A loop histidine, flanked by serine and threonine, stood out in the site that this antibody Fv addressed on a CAP domain-containing protein from Streptomycetaceae. Every structure and every effect on binding described here was computed, not measured.

Target: MAPKASAAPASGAVAEVLALVNQERAAVGCPALTLNAKLTAAAQSHSQDMAAHADMSHTGSDGSDPGQRITRAGYTWSTYGENVAYGYSSPAAVMEGWMNSPGHKRNILDCSFKEIGIGYAQPNHYWTQDFGAAR

Starting Fv: VH: QVQLVQSGAEVRKPGASVKVSCKASGDSFNKFIISWVRQAPGQGLEWMGGIDLGDDETNYAQAFQGRVTITANESTSTAYMELSSLRSEDTAIYYCARRAIRKPGFAYWGAGTLVTVSS VL: DIQMTQSPSTLSASIGDRVTITCRASEGINIFLAWYQQKPGKAPKLLIYKASNLDSGAPSRFSGSGSGTDFTLTISSLQPDDFATYYCQQLNLLPKTFGGGTKLEIK

A model of the two together, with the target as the first chain:
């Protein structure tokens, strides 16, 4: 099989989304989220899957849901959430889009989450946030 | 196998609304997006919009924005399409459609629901 | 919105002919194109996905090619069952627009 073609999304994009998420959480008194490697692996794989199939959805091309993908990545969760988007070319743009959507905003501002994974893939700028709290 | 079963034919007057259902069955992981496609008599296929059954997120074609509302009931695996302010040009067969596992594109289609708008 | 232009709109051909139908996108869609066959009174049937992959329910005489903006559906040797209307659909971006269709008729 061909080797993995490229590195994960640009190194700054994940950090910038995390910073923006934590700015919004601080404004409502939620604790800051910590980046988690297992949630990030799940989020990155899902962004790549959406980009490879041009299909923005919480359902993976294999029929998986976010909880199944997060579990598959080795994260033992008590609760989880997921936000997805496409077509936003920068962290600021995608964060603005999510904060203007009540369901996505609810995930970002849910104080019960402790950890986050962030994925980004081309073409068409597919973004994934996987939120979690460990069991 | 995967089946998409649609509600029966409808007749409406201009200005009314119509609501068509699409029930998915046949696989245990059927949370793929349900899309709606219409076809006026003798005309081509027109993508209207779709809904993610997992979170009720919708996307609509611009031509239908403001007139179409797509909803779902996850527990019954049923999507609904409501079209308001009907005109005679809305007379068409309305299909629901869904992808298969690992295949983009609409592998599964309902039989269609004829909606007739006449004065 | 990405416009999908099919040509020709109508095609007359004889059994055994090699038939080619084209689809052009108004902007690049990579390989995210599907082809469908539709017979009167029936729902469309998926033939080709990702521009060139034959669906398991489609006969091997169908093939697809292309990427970017220009795509082709080919029937290598036309059979009686192939007289139908054919549609392309781009799946790259929302809305997932269809081409106008090509009606394939017996000569």
């Amino acid at each position: 099989m061909a080797p993995k073609a490229s590195a994960a999304p640009a190194s700054g994009a994940v950090a910038e989304v995390l910073a923006l998420v934590n700015q919004e959480r601080a404004a409502v008194g939620c604790p800051a989220l910590t980046l988690n490697a297992k949630l990030t692996a799940a989020a990155q794989s899902h962004s790549q899957d959406m980009a490879a199939h041009a299909d923005m959805s919480h359902t993976g091309s294999d029929g998986s849901d976010p909880g199944q993908r997060i579990t598959r990545a080795g994260y033992t969760w008590s609760t989880y959430g997921e936000n997805v988007a496409y077509g936003y070319s920068s962290p600021a743009a995608v964060m603005e889009g999510w904060m203007n959507s009540p369901g996505h905003k609810r995930n970002i501002l849910d104080c019960s989450f402790k950890e986050i994974g962030i994925g980004y893939a081309q073409p068409n700028h597919y973004w994934t946030q996987d939120f979690g709290a460990a069991r | 196998q995967v089946q998409l079963v649609q509600s029966g034919a409808e007749v409406r007057k201009p200005g009314a609304s119509v609501k068509v259902s699409c029930k998915a069955s046949g696989d245990s992981f059927n949370k793929f997006i349900i899309s709606w496609v219409r076809q006026a008599p003798g005309q081509g296929l027109e993508w209207m919009g779709g809904i993610d059954l997992g979170d009720d997120e919708t996307n609509y074609a611009q031509a239908f924005q403001g007139r179409v509302t797509i909803t779902a009931n996850e527990s019954t695996s049923t999507a609904y399409m409501e079209l308001s302010s009907l005109r005679s040009e809305d007379t068409a067969i309305y299909y629901c459609a869904r992808r298969a596992i690992r295949k983009p594109g609409f592998a599964y289609w309902g039989a269609g629901t004829l909606v007739t708008v006449s004065s | 919105d990405i416009q999908m232009t099919q040509s020709p709109s109508t095609l007359s051909a004889s059994i055994g002919d090699r038939v080619t139908i084209t689809c052009r996108a108004s902007e690049g869609i990579n390989i995210f194109l599907a082809w469908y066959q539709q017979k009167p009174g029936k729902a469309p049937k998926l033939l080709i996905y990702k521009a060139s992959n034959l669906d398991s329910g489609a006969p091997s005489r169908f093939s697809g090619s292309g990427s970017g903006t220009d795509f082709t559906l080919t029937i290598s040797s036309l059979q009686p069952d192939d007289f139908a209307t054919y549609y392309c659909q781009q799946l790259n971006l929302l809305p997932k627009t269809f081409g106008g269709g090509t009606k394939l008729e017996i000569k």

Binder residues carry H: or L: for the heavy or light chain, and target residues have no prefix. Numbering is sequential along each chain.

That histidine, H58, initially faced CDR-H2. CDR-H1 and CDR-H3 covered more of the same loop, with H:R99 forming a salt bridge to D55, while the light chain met A52 to A54, Y86 and N124.

Note on L:L91F: predicted affinity improved. In CDR-L3, the leucine had only grazed A54, whereas phenylalanine packed against it. The ring probably filled space beside the small alanine, outweighing the loss of a hydrogen bond from L:K96 to the A54 backbone. This variant became the template, the best design so far and the base for further edits.

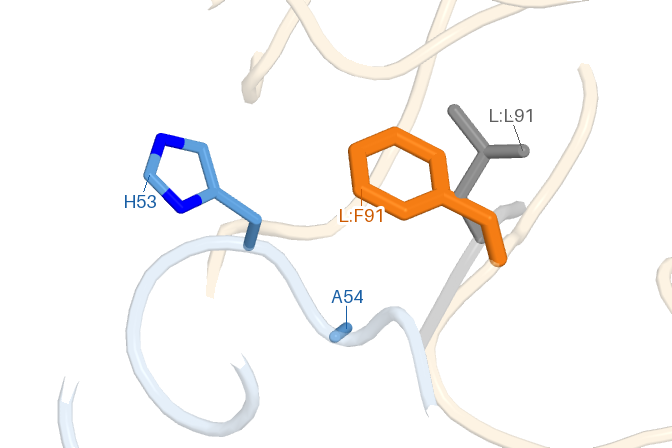
L:L91F beside H53 and A54, with the old side chain gray, the new one orange and target residues blue. Each close-up shows one of several predicted models, with close polar atoms joined by dashes; only those that persist from model to model count as bonds in the text.

With L:K50V, the modelled hold on the target loosened sharply. This CDR-L2 lysine had donated a hydrogen bond to the backbone of A52, which a short, nonpolar valine side chain cannot do. That loss was a plausible cause, though the variant could not be placed reliably on the target.

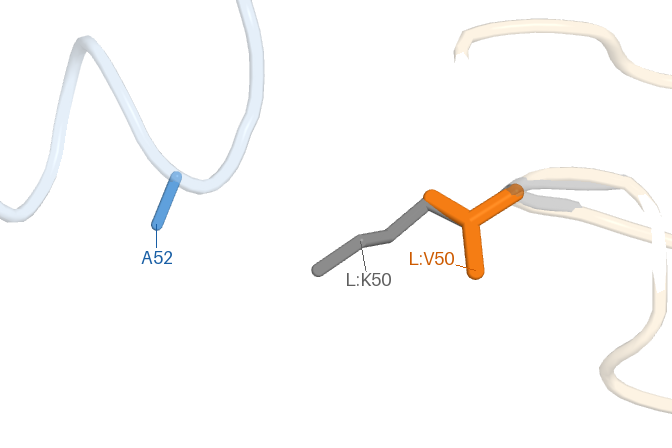
L:K50V near A52, with the variant laid onto the template's pose.

The takeaway for H:E57N was that predicted binding deteriorated. The CDR-H2 glutamate had brushed S101 and H104, and the asparagine brushed M56 instead. Nearby, H:D52 lost its hydrogen bond to the H58 backbone, so the cost may have been indirect.

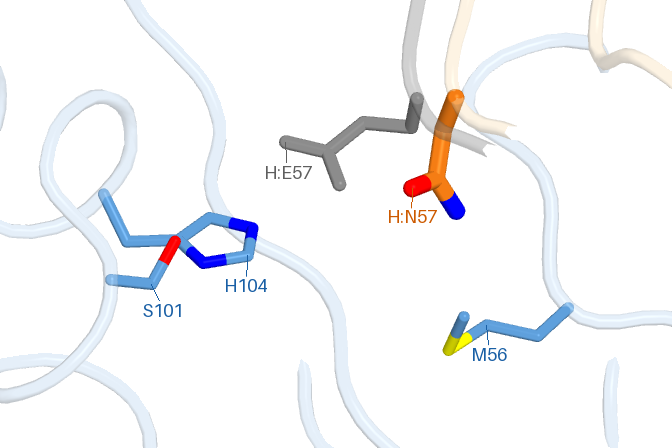
H:E57N with M56, S101 and H104.

Relative to the template, H:D52Y + H:I101F + H:P104M greatly weakened the computed association. H:D52 had hydrogen-bonded to S57 and the H58 backbone, while in CDR-H3, H:I101 had rested on D62 and H:P104 on H53. No dependable pose emerged. The larger side chains may have crowded the target loop, but their effects could not be separated.

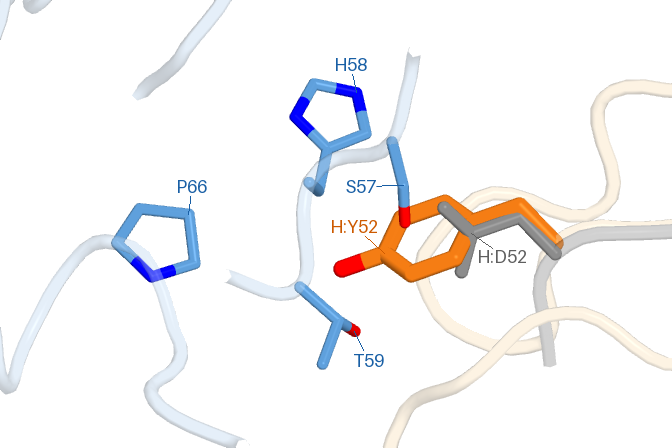
H:D52Y near S57, H58, T59 and P66, with the variant laid onto the template's pose.

Model output for L:N92D showed severely impaired binding. The CDR-L3 asparagine had hydrogen-bonded to N124, and the variant's placement was uncertain. Aspartate has nearly the same shape, which suggested that its negative charge, or its inability to donate a hydrogen bond while still needing polar partners, suited this spot poorly.

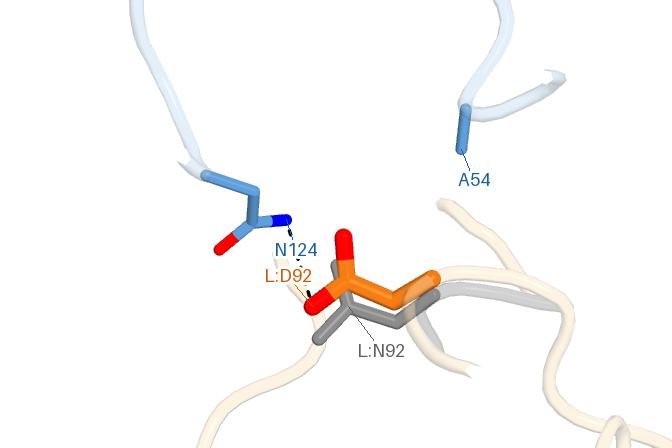
L:N92D with A54 and N124.

Note on H:D52Y + L:K50F + L:F91L: predicted affinity fell steeply. These edits removed the side chains that bonded to S57, H58 and A52, along with the ring against A54. With no trustworthy pose to inspect, the blame could not be divided among them.

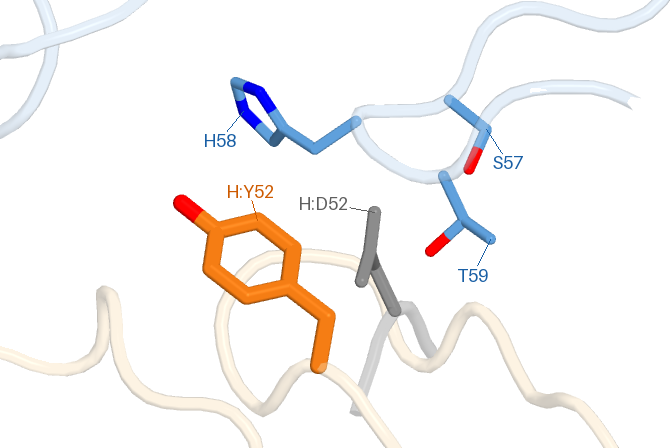
H:D52Y with S57, H58 and T59.

With H:K31L, the computed hold became much looser. This CDR-H1 position kept its backbone hydrogen bond to T59, but leucine could not reproduce the salt bridge that lysine made with D65 in the template. The charge pairing therefore seemed important.

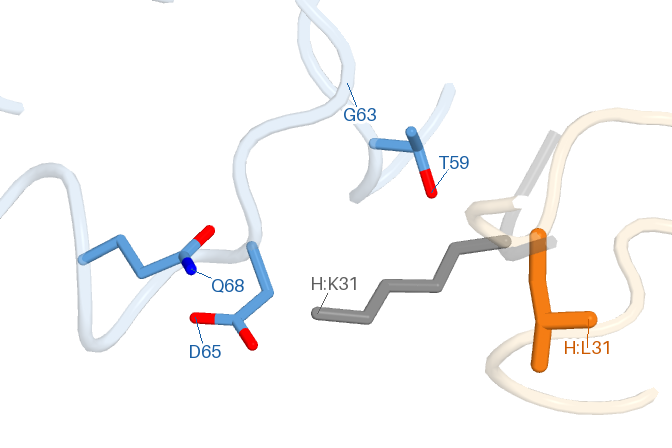
H:K31L with T59, G63, D65 and Q68.

The takeaway for H:G54W + L:N92F + L:L93K was that predicted binding improved. In CDR-H2, a glycine with no consistent contact became a tryptophan lying against H58 and P66, both good partners for a broad ring. In CDR-L3, L:F92 packed against N124 and bonded to it through its own backbone, while L:K93 leaned on N124 where leucine had leaned on Y86.

Elsewhere, H:R99 gained hydrogen bonds to the T59 and G60 backbones. H:D52 lost its bond to S57, and packing lapsed between H:F32 and G63 and between H:D55 and H58. The added aromatic surface may have paid for those losses, although no edit was isolated. All three entered the template.

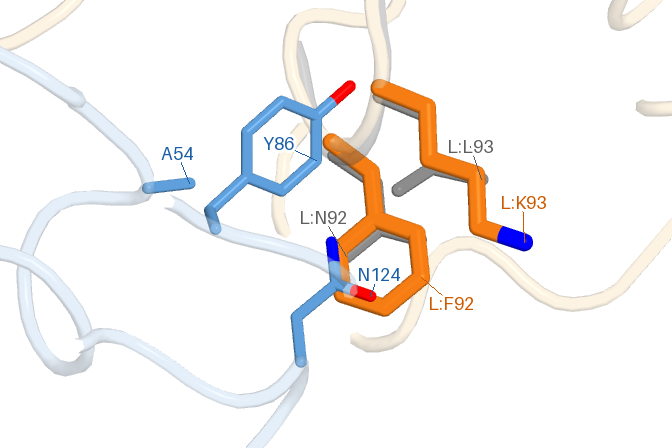
L:N92F + L:L93K with A54, Y86 and N124.

Relative to this new template, H:F32Y weakened the modelled association. Both rings sat against T59 from CDR-H1, so the contacts did not explain the cost of the added hydroxyl.

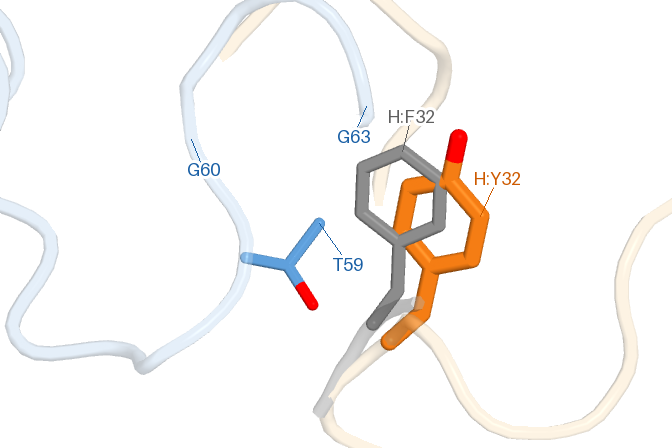
H:F32Y with T59, G60 and G63.

Model output for H:E57N, now made on the updated template, showed essentially unaltered binding. A hydrogen bond to H104 faded to a glancing contact, while H:D55 regained its packing against H58, perhaps in compensation. The edit was not kept, but its differing results suggested that its cost depended on the surrounding residues.

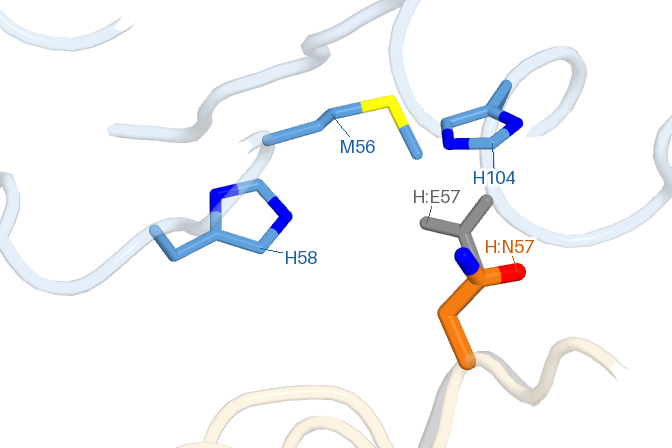
H:E57N with M56, H58 and H104.

Note on H:D55M + H:E57D + H:I101F: expected affinity dropped heavily. Methionine replaced a hydrogen bond to H58 with packing against H58, G103 and H104. H:D57 bonded to S101 and the G103 backbone instead of H104, and H:F101 lay on T59 and G63 instead of D62. The binder shifted and picked up further contacts, but H:K31 and H:F32 lost theirs with T59, as did H:I33 with S57. The gains apparently could not make up for dislodging CDR-H1.

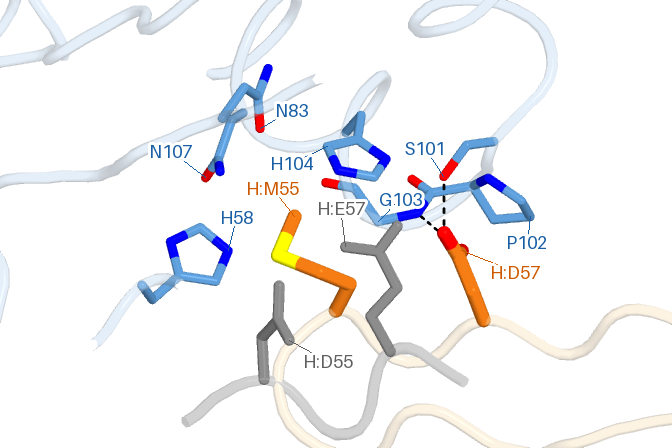
H:D55M + H:E57D with H58, S101, G103 and H104.

With H:R102Y, the predicted hold tightened. Both residues at this CDR-H3 position made a backbone-to-backbone hydrogen bond with S61 and packed against D62. The contacts thus left the gain unexplained, though a tyrosine may present that packing surface more rigidly than a flexible arginine. The edit was carried into the template.

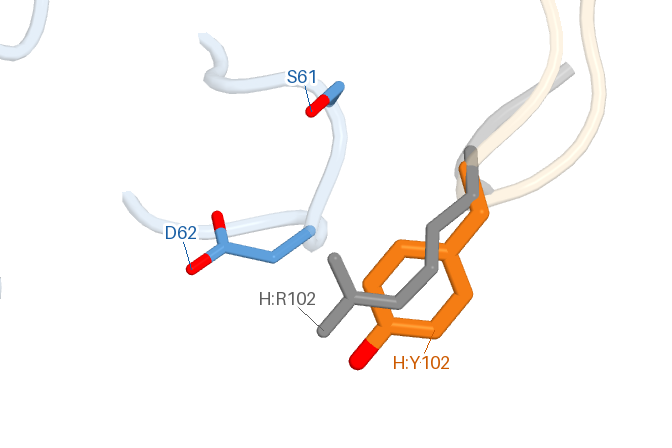
H:R102Y with S61 and D62.

The takeaway for H:Y102F + L:F92M + L:K93G was that computed binding deteriorated. H:F102 kept the tyrosine's contacts and added packing against S61. L:M92 held on to N124 but lacked the ring's contact with P123, and L:G93 gave up N124 and only skimmed Y86. A thinner, more flexible CDR-L3 was one possible cause, but the missing tyrosine hydroxyl could not be excluded.

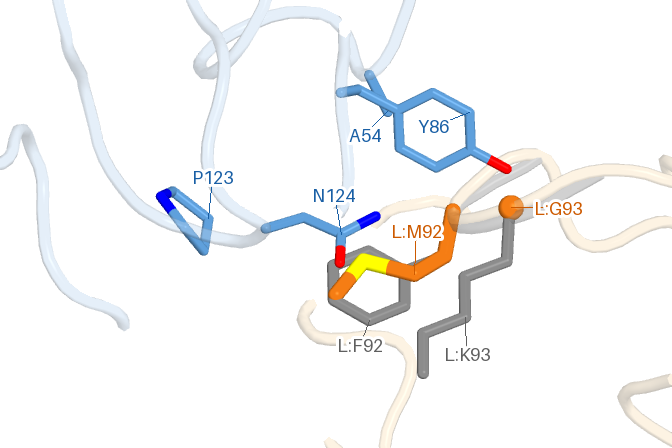
L:F92M + L:K93G with A54, Y86, P123 and N124.

Relative to the template, L:K50Y greatly weakened the predicted association. The hydrogen bond to the A52 backbone vanished, and the tyrosine hardly reached H53. Although H:E57 gained contacts with S101 and H104, the heavy chain lost packing at S57 and T59 and its bond to the H58 backbone. Together with the valine result, this suggested that the lysine helped seat the whole Fv.

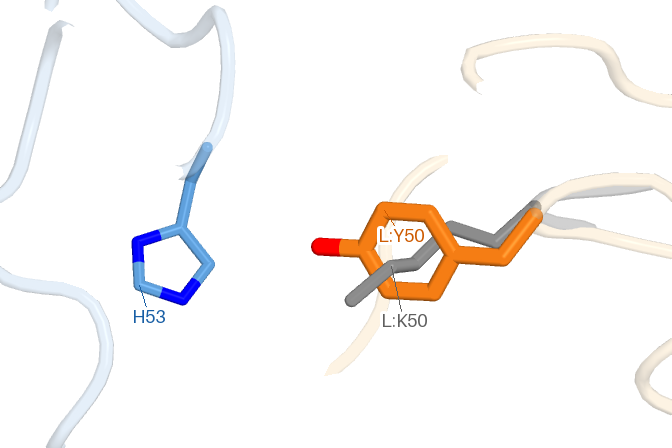
L:K50Y near H53, with the template laid onto the variant's pose.

Model output for H:N59E + H:Y102R + L:N30T showed impaired binding. In CDR-H2, glutamate settled against M56, which asparagine had only grazed, while in CDR-L1 a faint contact with P123 disappeared. H:R102 kept the contacts with S61 and D62. Undoing the earlier tyrosine gain probably contributed, but the other two edits were never tested alone.

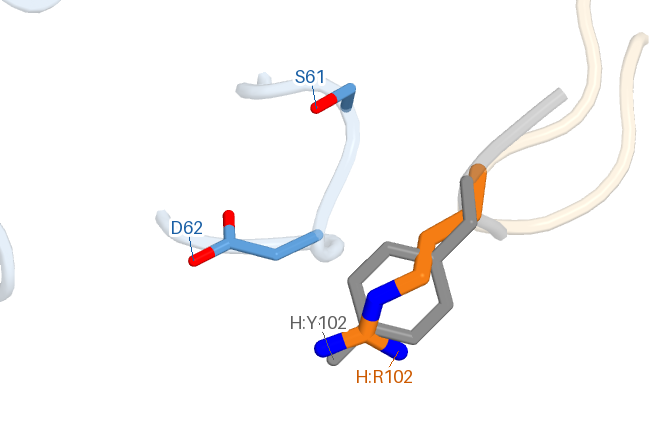
H:Y102R with S61 and D62.

Note on L:F92T: predicted affinity stayed about the same. Threonine hydrogen-bonded to N124, but the ring's packing against P123 and N124 was gone, as was that of L:K93 against N124. A small, neutral polar residue seemed to serve about as well as the ring, and the template kept phenylalanine.

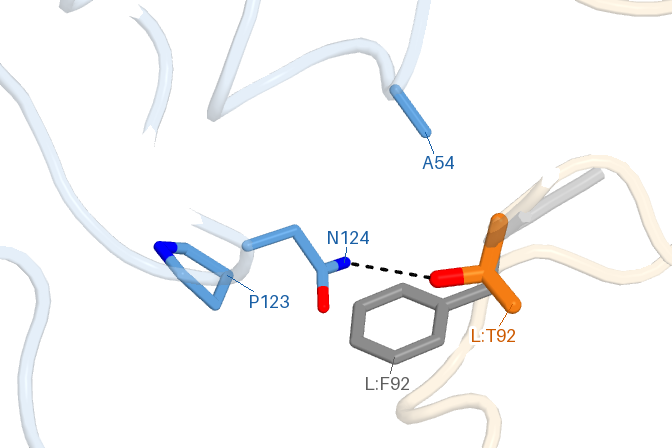
L:F92T with A54, P123 and N124.

With H:F32Y + H:E57D + H:I101A, the modelled hold loosened. H:Y32 covered T59 but not G63, which phenylalanine had reached in this template. The shorter H:D57 no longer hydrogen-bonded to H104, and H:A101 left D62 for a marginal contact with S61. H:F32Y had already been unfavorable alone, and the two shortened side chains may have added to the cost.

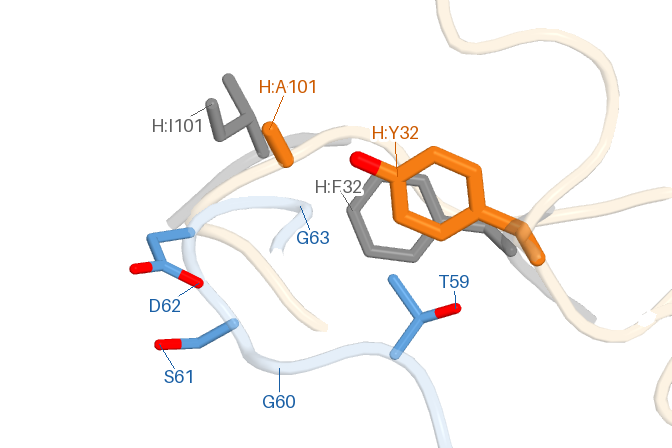
H:F32Y + H:I101A with T59, S61, D62 and G63.

The best design overall combined H:G54W + H:R102Y + L:L91F + L:N92F + L:L93K. It was predicted to bind far better than the starting Fv, and its interface was modelled with confidence.

Final Fv: VH: QVQLVQSGAEVRKPGASVKVSCKASGDSFNKFIISWVRQAPGQGLEWMGGIDLWDDETNYAQAFQGRVTITANESTSTAYMELSSLRSEDTAIYYCARRAIYKPGFAYWGAGTLVTVSS VL: DIQMTQSPSTLSASIGDRVTITCRASEGINIFLAWYQQKPGKAPKLLIYKASNLDSGAPSRFSGSGSGTDFTLTISSLQPDDFATYYCQQFFKLPKTFGGGTKLEIK

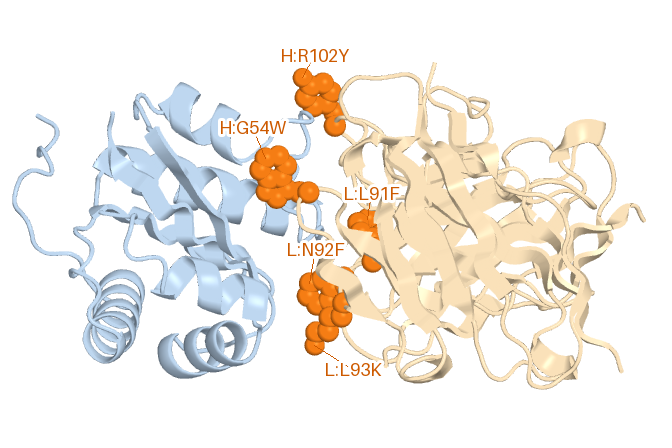
The final complex, with the target pale blue, the binder pale orange and side chains that differ from the start as orange spheres.

Against this target, the predictions favored polar anchors along the stretch from A52 to D65, with aromatic packing around them. The clearest anchors were lysines: L:K50 for the A52 backbone and H:K31 near D65, although that salt bridge was absent from the final model. H:D52 and H:D55 supplied hydrogen bonds to H58, H:E57 reached H104, and H:R99, never varied, paired with D55. Single edits supported phenylalanine at L:91 against A54 and tyrosine at H:102 against D62. Tryptophan at H:54, finally lying on H58, P66 and Y80, was favored only as part of a group, as was lysine at L:93. L:92 accepted either phenylalanine or threonine, both neutral and both hydrogen-bonded to N124.

The predictions disfavored hydrophobic or aromatic replacements for the anchoring lysines, aspartate at L:92, tyrosine at H:32, and combinations that put bulky rings at H:52 or H:101. New contacts did not pay when they came at the price of the heavy chain's packing against S57 and T59.